# Tuning an antibody against Sbal223_1087

The starting design is an antibody Fv modelled against a helix and the final strand of its target, the UPF0250 protein Sbal223_1087 from Shewanella baltica. The heavy chain (HC) covers the helix, and the light chain (LC) runs along the strand. Every structure and outcome here comes from prediction, and none is measured.

Target: MLDTKFDELMDFPCAFPFKVVGEAHETLTDKVVAVVQKHAPGDYSPSTKTSSKGSYHSITIRVTVTSKDHIEILYTELAAIEGVRRVL

Starting design: VH: EVQLVQSGAEVKKPGESLKISCKGSGYSFTSYLIGWVRQMPGKGLEWMGIIYAPYGFTRYSPSFQGQVTISADKSITTAYLQWSSLKASDTAMYYCARPASLIPWTLAYWGQGTLVTVSS VL: DIVMTQTPLSSPVTLGQPASISCRSSQSLPFTFLGSGLSWLQQRPGQPPRLLIYKGSDRASGVPDRFSGSGAGTDFTLKISRVEAEDVGVYYCMQSYELPLTFGGGTKVEIK

Backbone model:
Amino acid sequence: MLDTKFDELMDFPCAFPFKVVGEAHETLTDKVVAVVQKHAPGDYSPSTKTSSKGSYHSITIRVTVTSKDHIEILYTELAAIEGVRRVL
Amino acid sequence: EVQLVQSGAEVKKPGESLKISCKGSGYSFTSYLIGWVRQMPGKGLEWMGIIYAPYGFTRYSPSFQGQVTISADKSITTAYLQWSSLKASDTAMYYCARPASLIPWTLAYWGQGTLVTVSS
Amino acid sequence: DIVMTQTPLSSPVTLGQPASISCRSSQSLPFTFLGSGLSWLQQRPGQPPRLLIYKGSDRASGVPDRFSGSGAGTDFTLKISRVEAEDVGVYYCMQSYELPLTFGGGTKVEIK
Repeated sequence: MLDTKFDELMDFPCAFPFKVVGEAHETLTDKVVAVVQKHAPGDYSPSTKTSSKGSYHSITIRVTVTSKDHIEILYTELAAIEGVRRVL
Repeated sequence: EVQLVQSGAEVKKPGESLKISCKGSGYSFTSYLIGWVRQMPGKGLEWMGIIYAPYGFTRYSPSFQGQVTISADKSITTAYLQWSSLKASDTAMYYCARPASLIPWTLAYWGQGTLVTVSS
Repeated sequence: DIVMTQTPLSSPVTLGQPASISCRSSQSLPFTFLGSGLSWLQQRPGQPPRLLIYKGSDRASGVPDRFSGSGAGTDFTLKISRVEAEDVGVYYCMQSYELPLTFGGGTKVEIK
């Protein structure tokens, strides 16, 4: 199995900053929050930035994660959102 | 052990339909995207698209949007690549691939390939 | 789309000698929590691709340490310190930083 070694040294639970870059669309932030709410219910105030050309939104959302598997499902579902071009 | 097992080679005529499969085992199928890659004879690799099986969400390369359909049946841990009307130019090897842990788009685990031959 | 340019196209190498393959991206592939988004694949004759290197420099499981990846930004290198007969094949770089995923054109390594 391929692993990222930084996750083997993490103390859970911890705050993890997910960053999603996608095509500029007014529903993108809502879709990101919906994915996060499904796997980590809570109150979220994501930040949104627009690219210099206005084509993309960058959304940062801090999520308290409880395990490597928790991070993995969040990345997978964030990467699946329509219009998403990058997940960081 | 992660395994992706693809359906067998196909010989088809232009205009026929085709659906090829990729069965995943040795991991939680619903936890990972599945991607499809084309390799035309003697050529390089081309990413076709991905699917997230639990919701059927798909993303296509612009070159393949509207040309193929990617689908999945999570109850049998299987992804599909489908043509409604094959062309001779669809002759190629087709691979499915799954990402590495914590790297959602990297193509880390590969199926053995399905050779599709389309000739008049 | 991010264009990946590989050189050389063909790399004939004497057995036991090093090989070096370059990959350049049209946009920077920055280092993040997910690594650089740069991978190297090996395709032996008649076989599916196999992941060699991911995150720019991490070897996949079972990959011998004669394979190493390096680079940052737009310039990445795969090195084979001592080429063996089993290393014959085509090597591809791939970026997974943004969709659509894109590959280099491939470098054929062969024994001369």

Numbering is sequential along each chain. Binder residues are marked HC or LC, and unmarked residues are the target's.

HC Y52 and HC P104 rest on the helix between Y75 and A80. On the strand, LC E98 forms salt bridges with R85 and R86, while LC F33 reaches across to F6 and F16. Each variant is built on and compared with the template, the best design so far.

## 1. HC R59W+W105Q

Problem: HC R59 hydrogen-bonds to the backbone of I81 and V84, and HC W105 lies against A79 and V84 through V87. True or false: HC R59W+W105Q would cost some binding.

Solution: True, predicted binding falls sharply. No reliable pose emerges, plausibly because both the arginine's hydrogen bonds and a broad aromatic contact are removed.

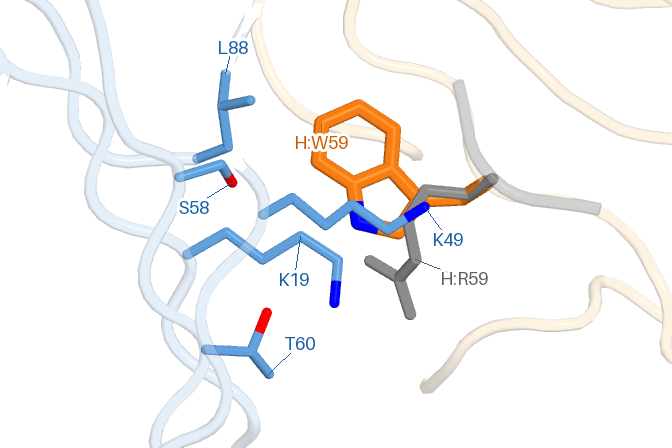
HC R59W, with the old binder laid onto the new pose, shows the old side chain in gray, the new in orange, and target K19, K49, S58, T60 and L88 in blue. Only one of the repeated predictions is pictured each time, with dashes for its possible hydrogen bonds; the discussion ignores those that don't recur across predictions.

## 2. LC Y97F+L99I

Problem: LC Y97 touches R86 and L88, and the LC L99 backbone hydrogen-bonds with R85. Is LC Y97F+L99I likely to gain or lose affinity?

Solution: Likely to lose a great deal. These mutations look conservative, yet the binder cannot be placed with confidence, leaving no contacts to explain why.

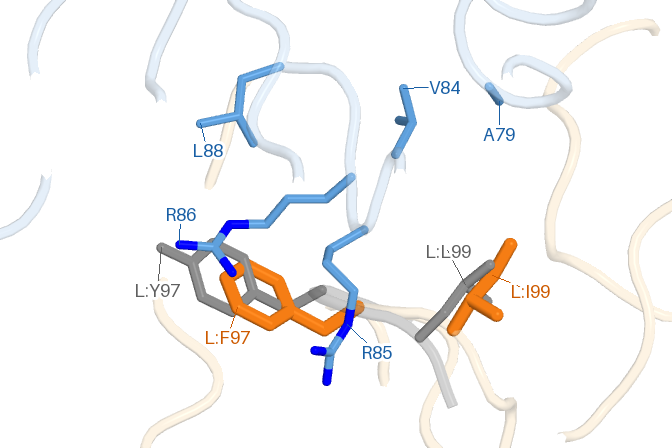
LC Y97F+L99I is shown with target R85, R86 and L88.

## 3. HC W105I + LC Q27Y+Y54M

Problem: HC W105 spans helix and strand, LC Q27 grazes R86, and LC Y54 has no stable contact. Suppose they become isoleucine, tyrosine and methionine. What happens to binding?

Solution: It probably weakens greatly. The pose is again uncertain, hinting that HC 105 needs a ring, though the other mutations may contribute.

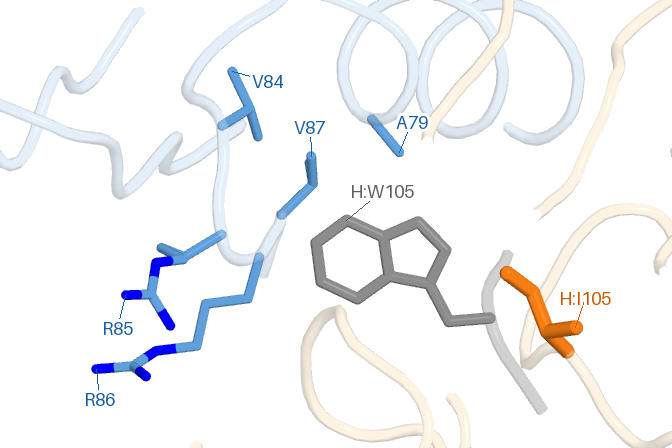
HC W105I is shown with target A79 and V84 through V87.

## 4. HC Y55E+I103N+W105Y

Problem: HC Y55 hydrogen-bonds to K38 and touches E77, HC I103 has no steady partner, and HC W105 covers A79 and the strand. True or false: HC Y55E+I103N+W105Y would cost some binding.

Solution: False, predicted binding rises greatly, and this becomes the template. HC E55 forms a salt bridge with K38, HC Y105 touches A79 and hydrogen-bonds to its backbone, and HC N103 stays unengaged. The charge pair and a ring tipped with a hydroxyl could both help, but neither is tested alone.

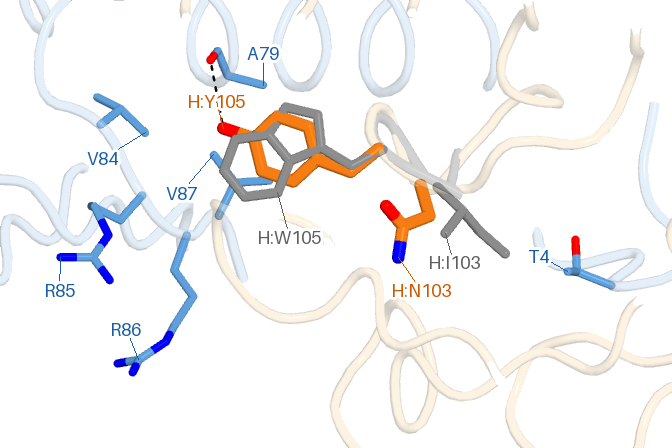
HC I103N+W105Y is shown with target T4, A79 and V84 through V87.

## 5. HC P54K+F57S + LC P30L

Problem: HC P54 and LC P30 make no lasting contact, and HC F57 brushes A80. Suppose HC P54K+F57S + LC P30L is introduced. How does binding respond?

Solution: It probably weakens. HC K54 pairs with E77 but sits near the positive K38, HC S57 still brushes A80, and LC L30 finds no partner. LC T32 loses L88 and LC F33 loses Y75, so the light-chain proline may be shaping their loop.

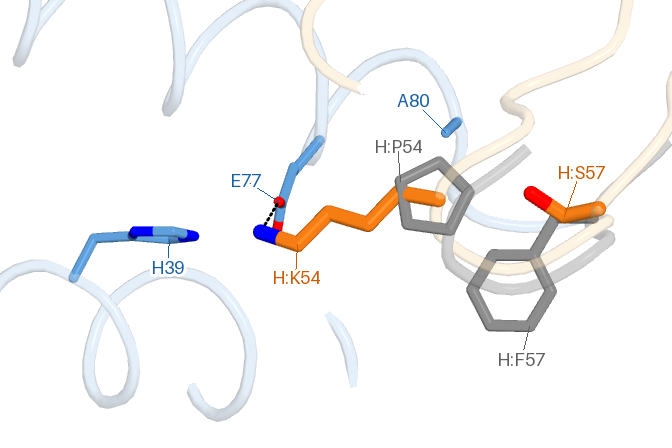
HC P54K+F57S is shown with target H39, E77 and A80.

## 6. HC P54K+T106N + LC P30L

Problem: HC P54, HC T106 and LC P30 all lack steady target contacts. Is HC P54K+T106N + LC P30L likely to gain or lose affinity?

Solution: Likely to lose it. HC K54 again lies near both E77 and K38, and the other new residues stay unengaged. The same light-chain contacts disappear, which points toward one or both mutations shared with variant 5.

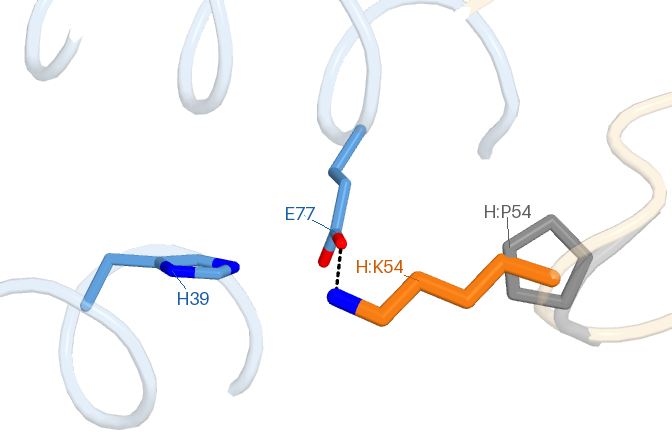
HC P54K is shown with target H39 and E77.

## 7. HC P54K+P99G

Problem: Neither HC P54 nor HC P99 steadily touches the target. True or false: HC P54K+P99G would cost some binding.

Solution: False, predicted binding improves, and both mutations join the template. HC K54 now bridges to E77 without crowding K38. HC G99 makes no stable contact, though its flexibility may help its loop settle. The lysine is therefore compatible with a gain, casting more suspicion on LC P30L.

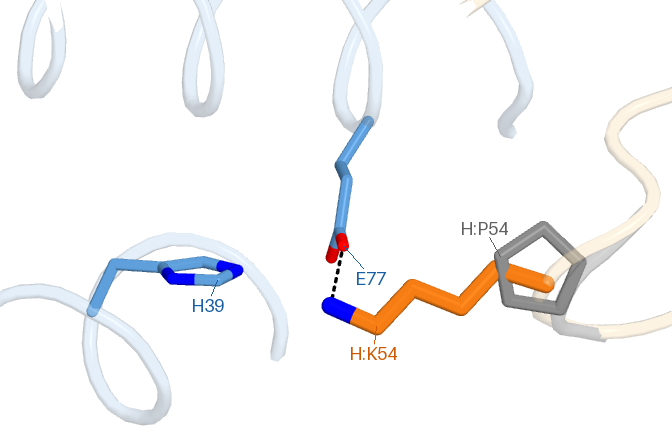
HC P54K appears beside target H39 and E77.

## 8. HC T106N + LC S36N+L101I

Problem: HC T106, LC S36 and LC L101 have no regular target partners. Suppose HC T106N + LC S36N+L101I is introduced. What happens to binding?

Solution: It likely improves, and this variant becomes the template. HC N106 just grazes L2, and the other two remain unengaged. The contacts do not explain the gain.

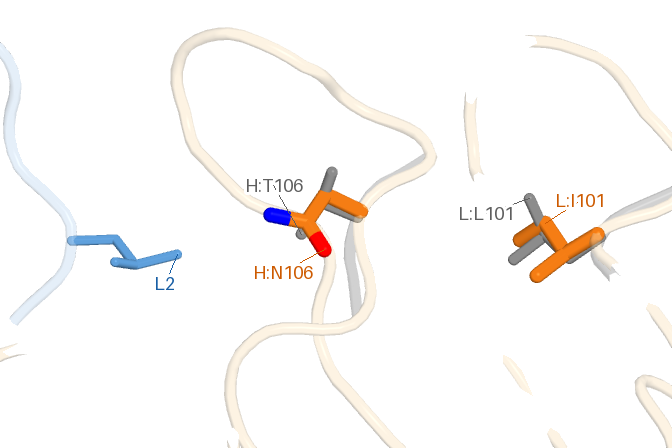
HC T106N + LC L101I is shown with target L2.

## 9. HC F57I + LC T32M+A60V

Problem: HC F57 skims A80, LC T32 rests on L88, and LC A60 grazes L2. Is HC F57I + LC T32M+A60V likely to gain or lose affinity?

Solution: Likely neither, so the template stays. HC I57 and LC M32 keep the old contacts, LC V60 meets M1, and HC R59 gains a salt bridge with E82. LC F33 loses M10, so gains and losses may cancel.

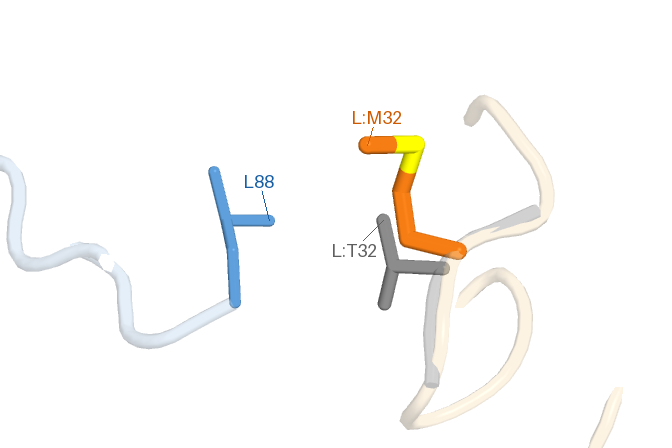
LC T32M is shown with target L88.

## 10. HC S31N+K54H + LC L34M

Problem: HC S31 brushes T76, HC K54 pairs with E77, and LC L34 touches Y75 and V87. True or false: HC S31N+K54H + LC L34M would cost some binding.

Solution: True, and the predicted loss is large. HC N31 only skims I73 and T76, HC H54 hydrogen-bonds to K38, and LC M34 keeps only Y75. Giving up the salt bridge and the hydrophobic V87 contact could both hurt.

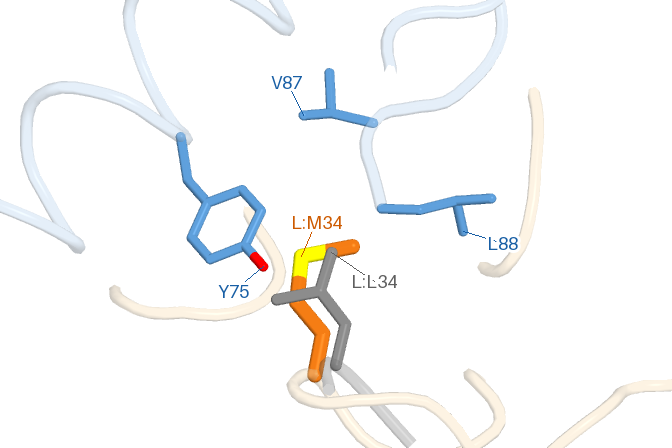
LC L34M is shown with target Y75, V87 and L88.

## 11. HC Y105F + LC P30L+F33Y

Problem: HC Y105 bonds to the A79 backbone, LC P30 has no steady partner, and LC F33 nestles among F6, M10, F16 and Y75. Suppose they become phenylalanine, leucine and tyrosine. How does binding respond?

Solution: It probably weakens greatly. HC F105 touches A79 but cannot make the hydrogen bond. LC Y33 trades M10 and Y75 for P17, perhaps because its hydroxyl suits that greasy patch poorly. The already suspect LC P30L may share the blame.

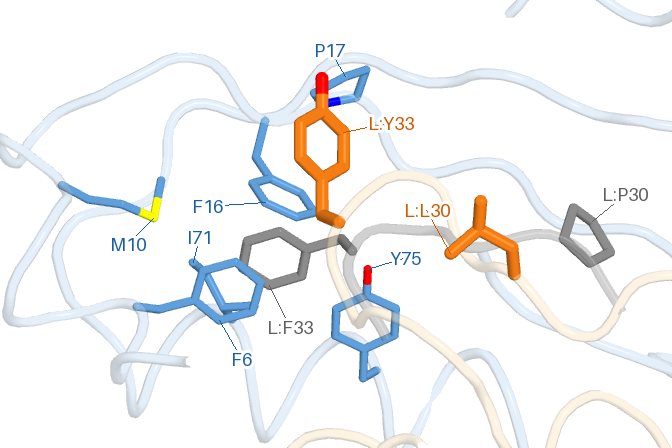
LC P30L+F33Y is shown with target F6, M10, F16, P17 and Y75.

## 12. HC E55R+F57I+Y105F

Problem: HC E55 pairs with K38 near the negative E77, HC F57 skims A80, and HC Y105 bonds to A79. Is HC E55R+F57I+Y105F likely to gain or lose affinity?

Solution: Likely to lose it. HC R55 pairs with E77 but approaches the like-charged K38, HC I57 settles on A80, and HC F105 lacks the hydrogen bond. Since HC F57I appears in a neutral variant, the charge reversal and missing hydroxyl are the likelier causes.

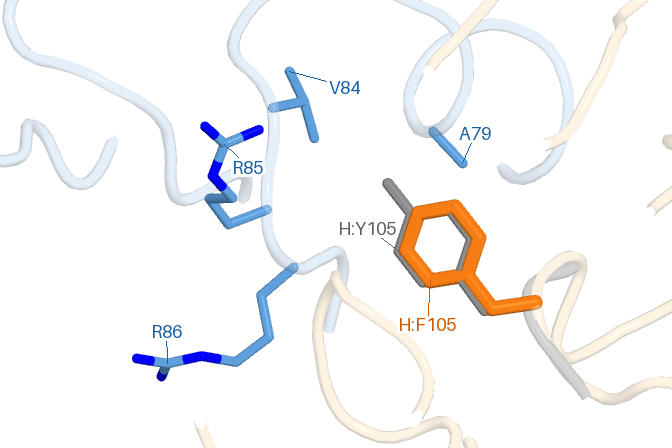
HC Y105F is shown with target A79, V84, R85 and R86.

## 13. LC T32I+N36S

Problem: LC T32 touches L88, while LC N36 has no stable contact. True or false: LC T32I+N36S would cost some binding.

Solution: True, predicted binding drops steeply. LC I32 keeps L88 and LC S36 stays unengaged, but LC F33 loses M10 and Y75, and HC L102 loses F6. Either mutation might disturb the loop that presents LC F33.

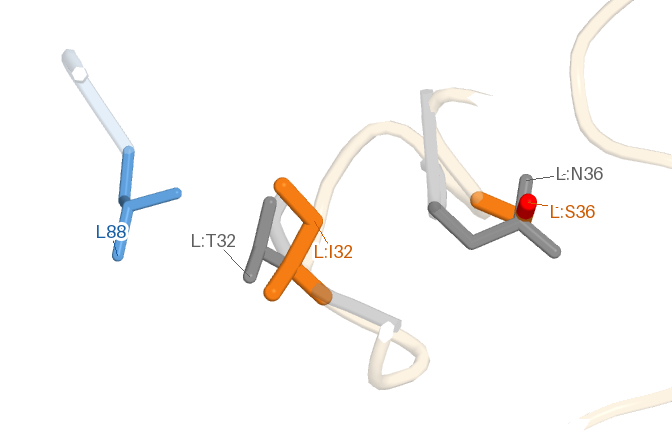
LC T32I+N36S is shown with target L88.

## 14. HC L102V+Y105N

Problem: HC L102 lies against F6 and Y75, and HC Y105 holds A79. Suppose they shrink to valine and asparagine. What happens to binding?

Solution: It probably weakens severely, and no dependable pose is found. Valine may fall short of the aromatic patch, while asparagine lacks tyrosine's ring and reach.

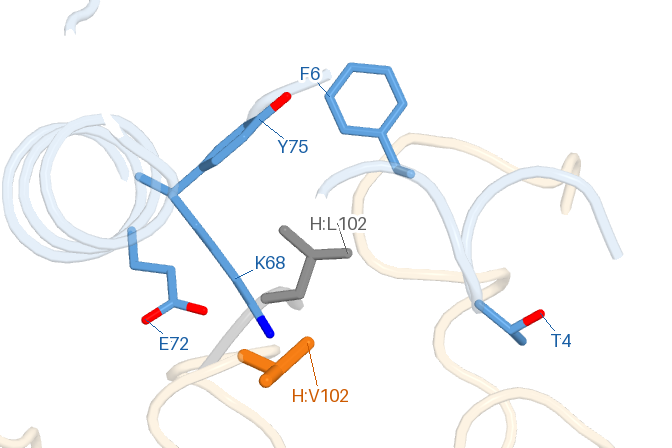
HC L102V is shown with target F6, K68, E72 and Y75.

## 15. HC Y105D+Y109V + LC Y54N

Problem: HC Y105 holds A79, HC Y109 touches M1 and bonds to the L2 backbone, and LC Y54 now rests on L2. Is HC Y105D+Y109V + LC Y54N likely to gain or lose affinity?

Solution: Likely to lose a great deal, with no trustworthy pose. Removing three rings plausibly loosens the hold on both the helix and the target's N-terminus.

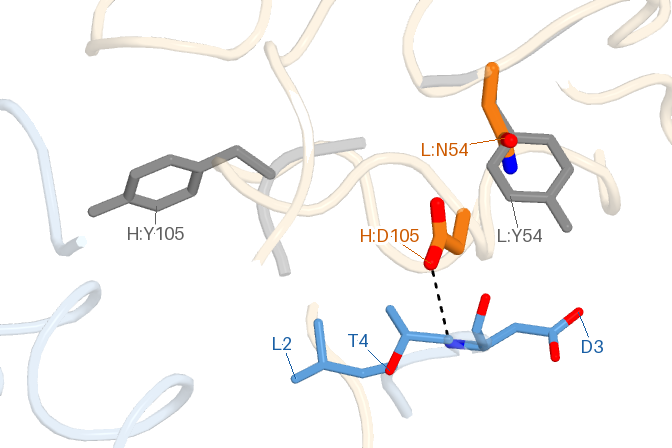
HC Y105D + LC Y54N is shown with target L2, D3 and T4, the old binder laid onto the new pose.

## 16. HC L33F+Y52T + LC Y97F

Problem: HC L33 grazes T76 and A80, while HC Y52 covers both and hydrogen-bonds to E77. LC Y97 touches L88 and now hydrogen-bonds to R86. True or false: HC L33F+Y52T + LC Y97F would cost some binding.

Solution: True, predicted binding is far weaker. HC F33 meets T76, A79 and A80, HC T52 keeps only A80, and LC F97 keeps its packing but loses the hydrogen bond. The pose shifts, parting HC E55 from K38, perhaps because bulk has moved along the helix.

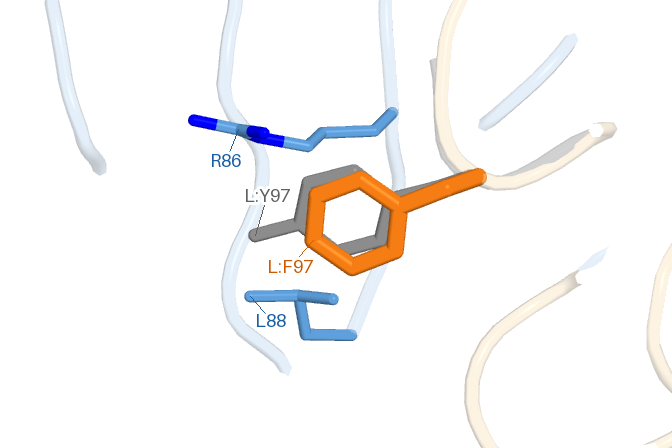
LC Y97F is shown with target R86 and L88.

## What this target wants

The best design is variant 8, carrying HC P54K+Y55E+P99G+I103N+W105Y+T106N + LC S36N+L101I. Its interface is confidently modelled, and its predicted binding far exceeds the starting design's.

Final design: VH: EVQLVQSGAEVKKPGESLKISCKGSGYSFTSYLIGWVRQMPGKGLEWMGIIYAKEGFTRYSPSFQGQVTISADKSITTAYLQWSSLKASDTAMYYCARGASLNPYNLAYWGQGTLVTVSS VL: DIVMTQTPLSSPVTLGQPASISCRSSQSLPFTFLGNGLSWLQQRPGQPPRLLIYKGSDRASGVPDRFSGSGAGTDFTLKISRVEAEDVGVYYCMQSYELPITFGGGTKVEIK

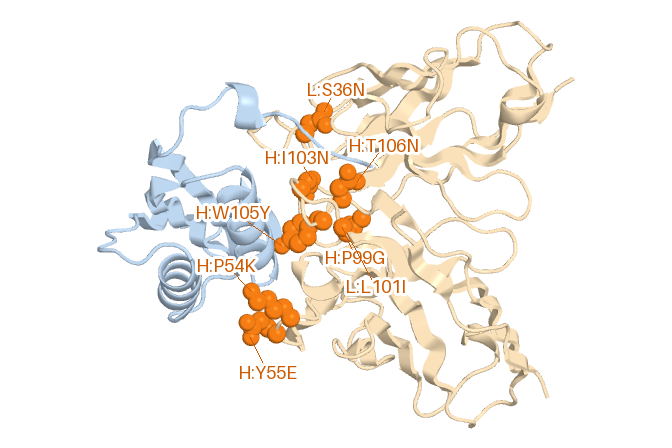
The final complex shows the target in pale blue, the binder in pale orange, and side chains changed from the start as orange spheres.

Because mutations come in groups, each position's role is an inference. Along the helices, the predictions favor tyrosines at HC 52 and HC 105 that both pack and hydrogen-bond, plus complementary charges: HC K54 for E77 and HC E55 for K38. The patch around F6 and Y75 suits nonpolar LC F33, LC L34 and HC L102.

Near the strand, the favored design keeps HC R59 and LC L99 bonded to the target's backbone, LC Y97 on R86, and acidic LC E98 against both arginines. HC Y109 and LC Y54 supply rings for the target's N-terminus.

The predictions argue against nonaromatic residues at HC 105, reversing the charge at HC 55, and disturbing the loop around LC F33, even at LC P30 and LC N36, which make no steady target contact.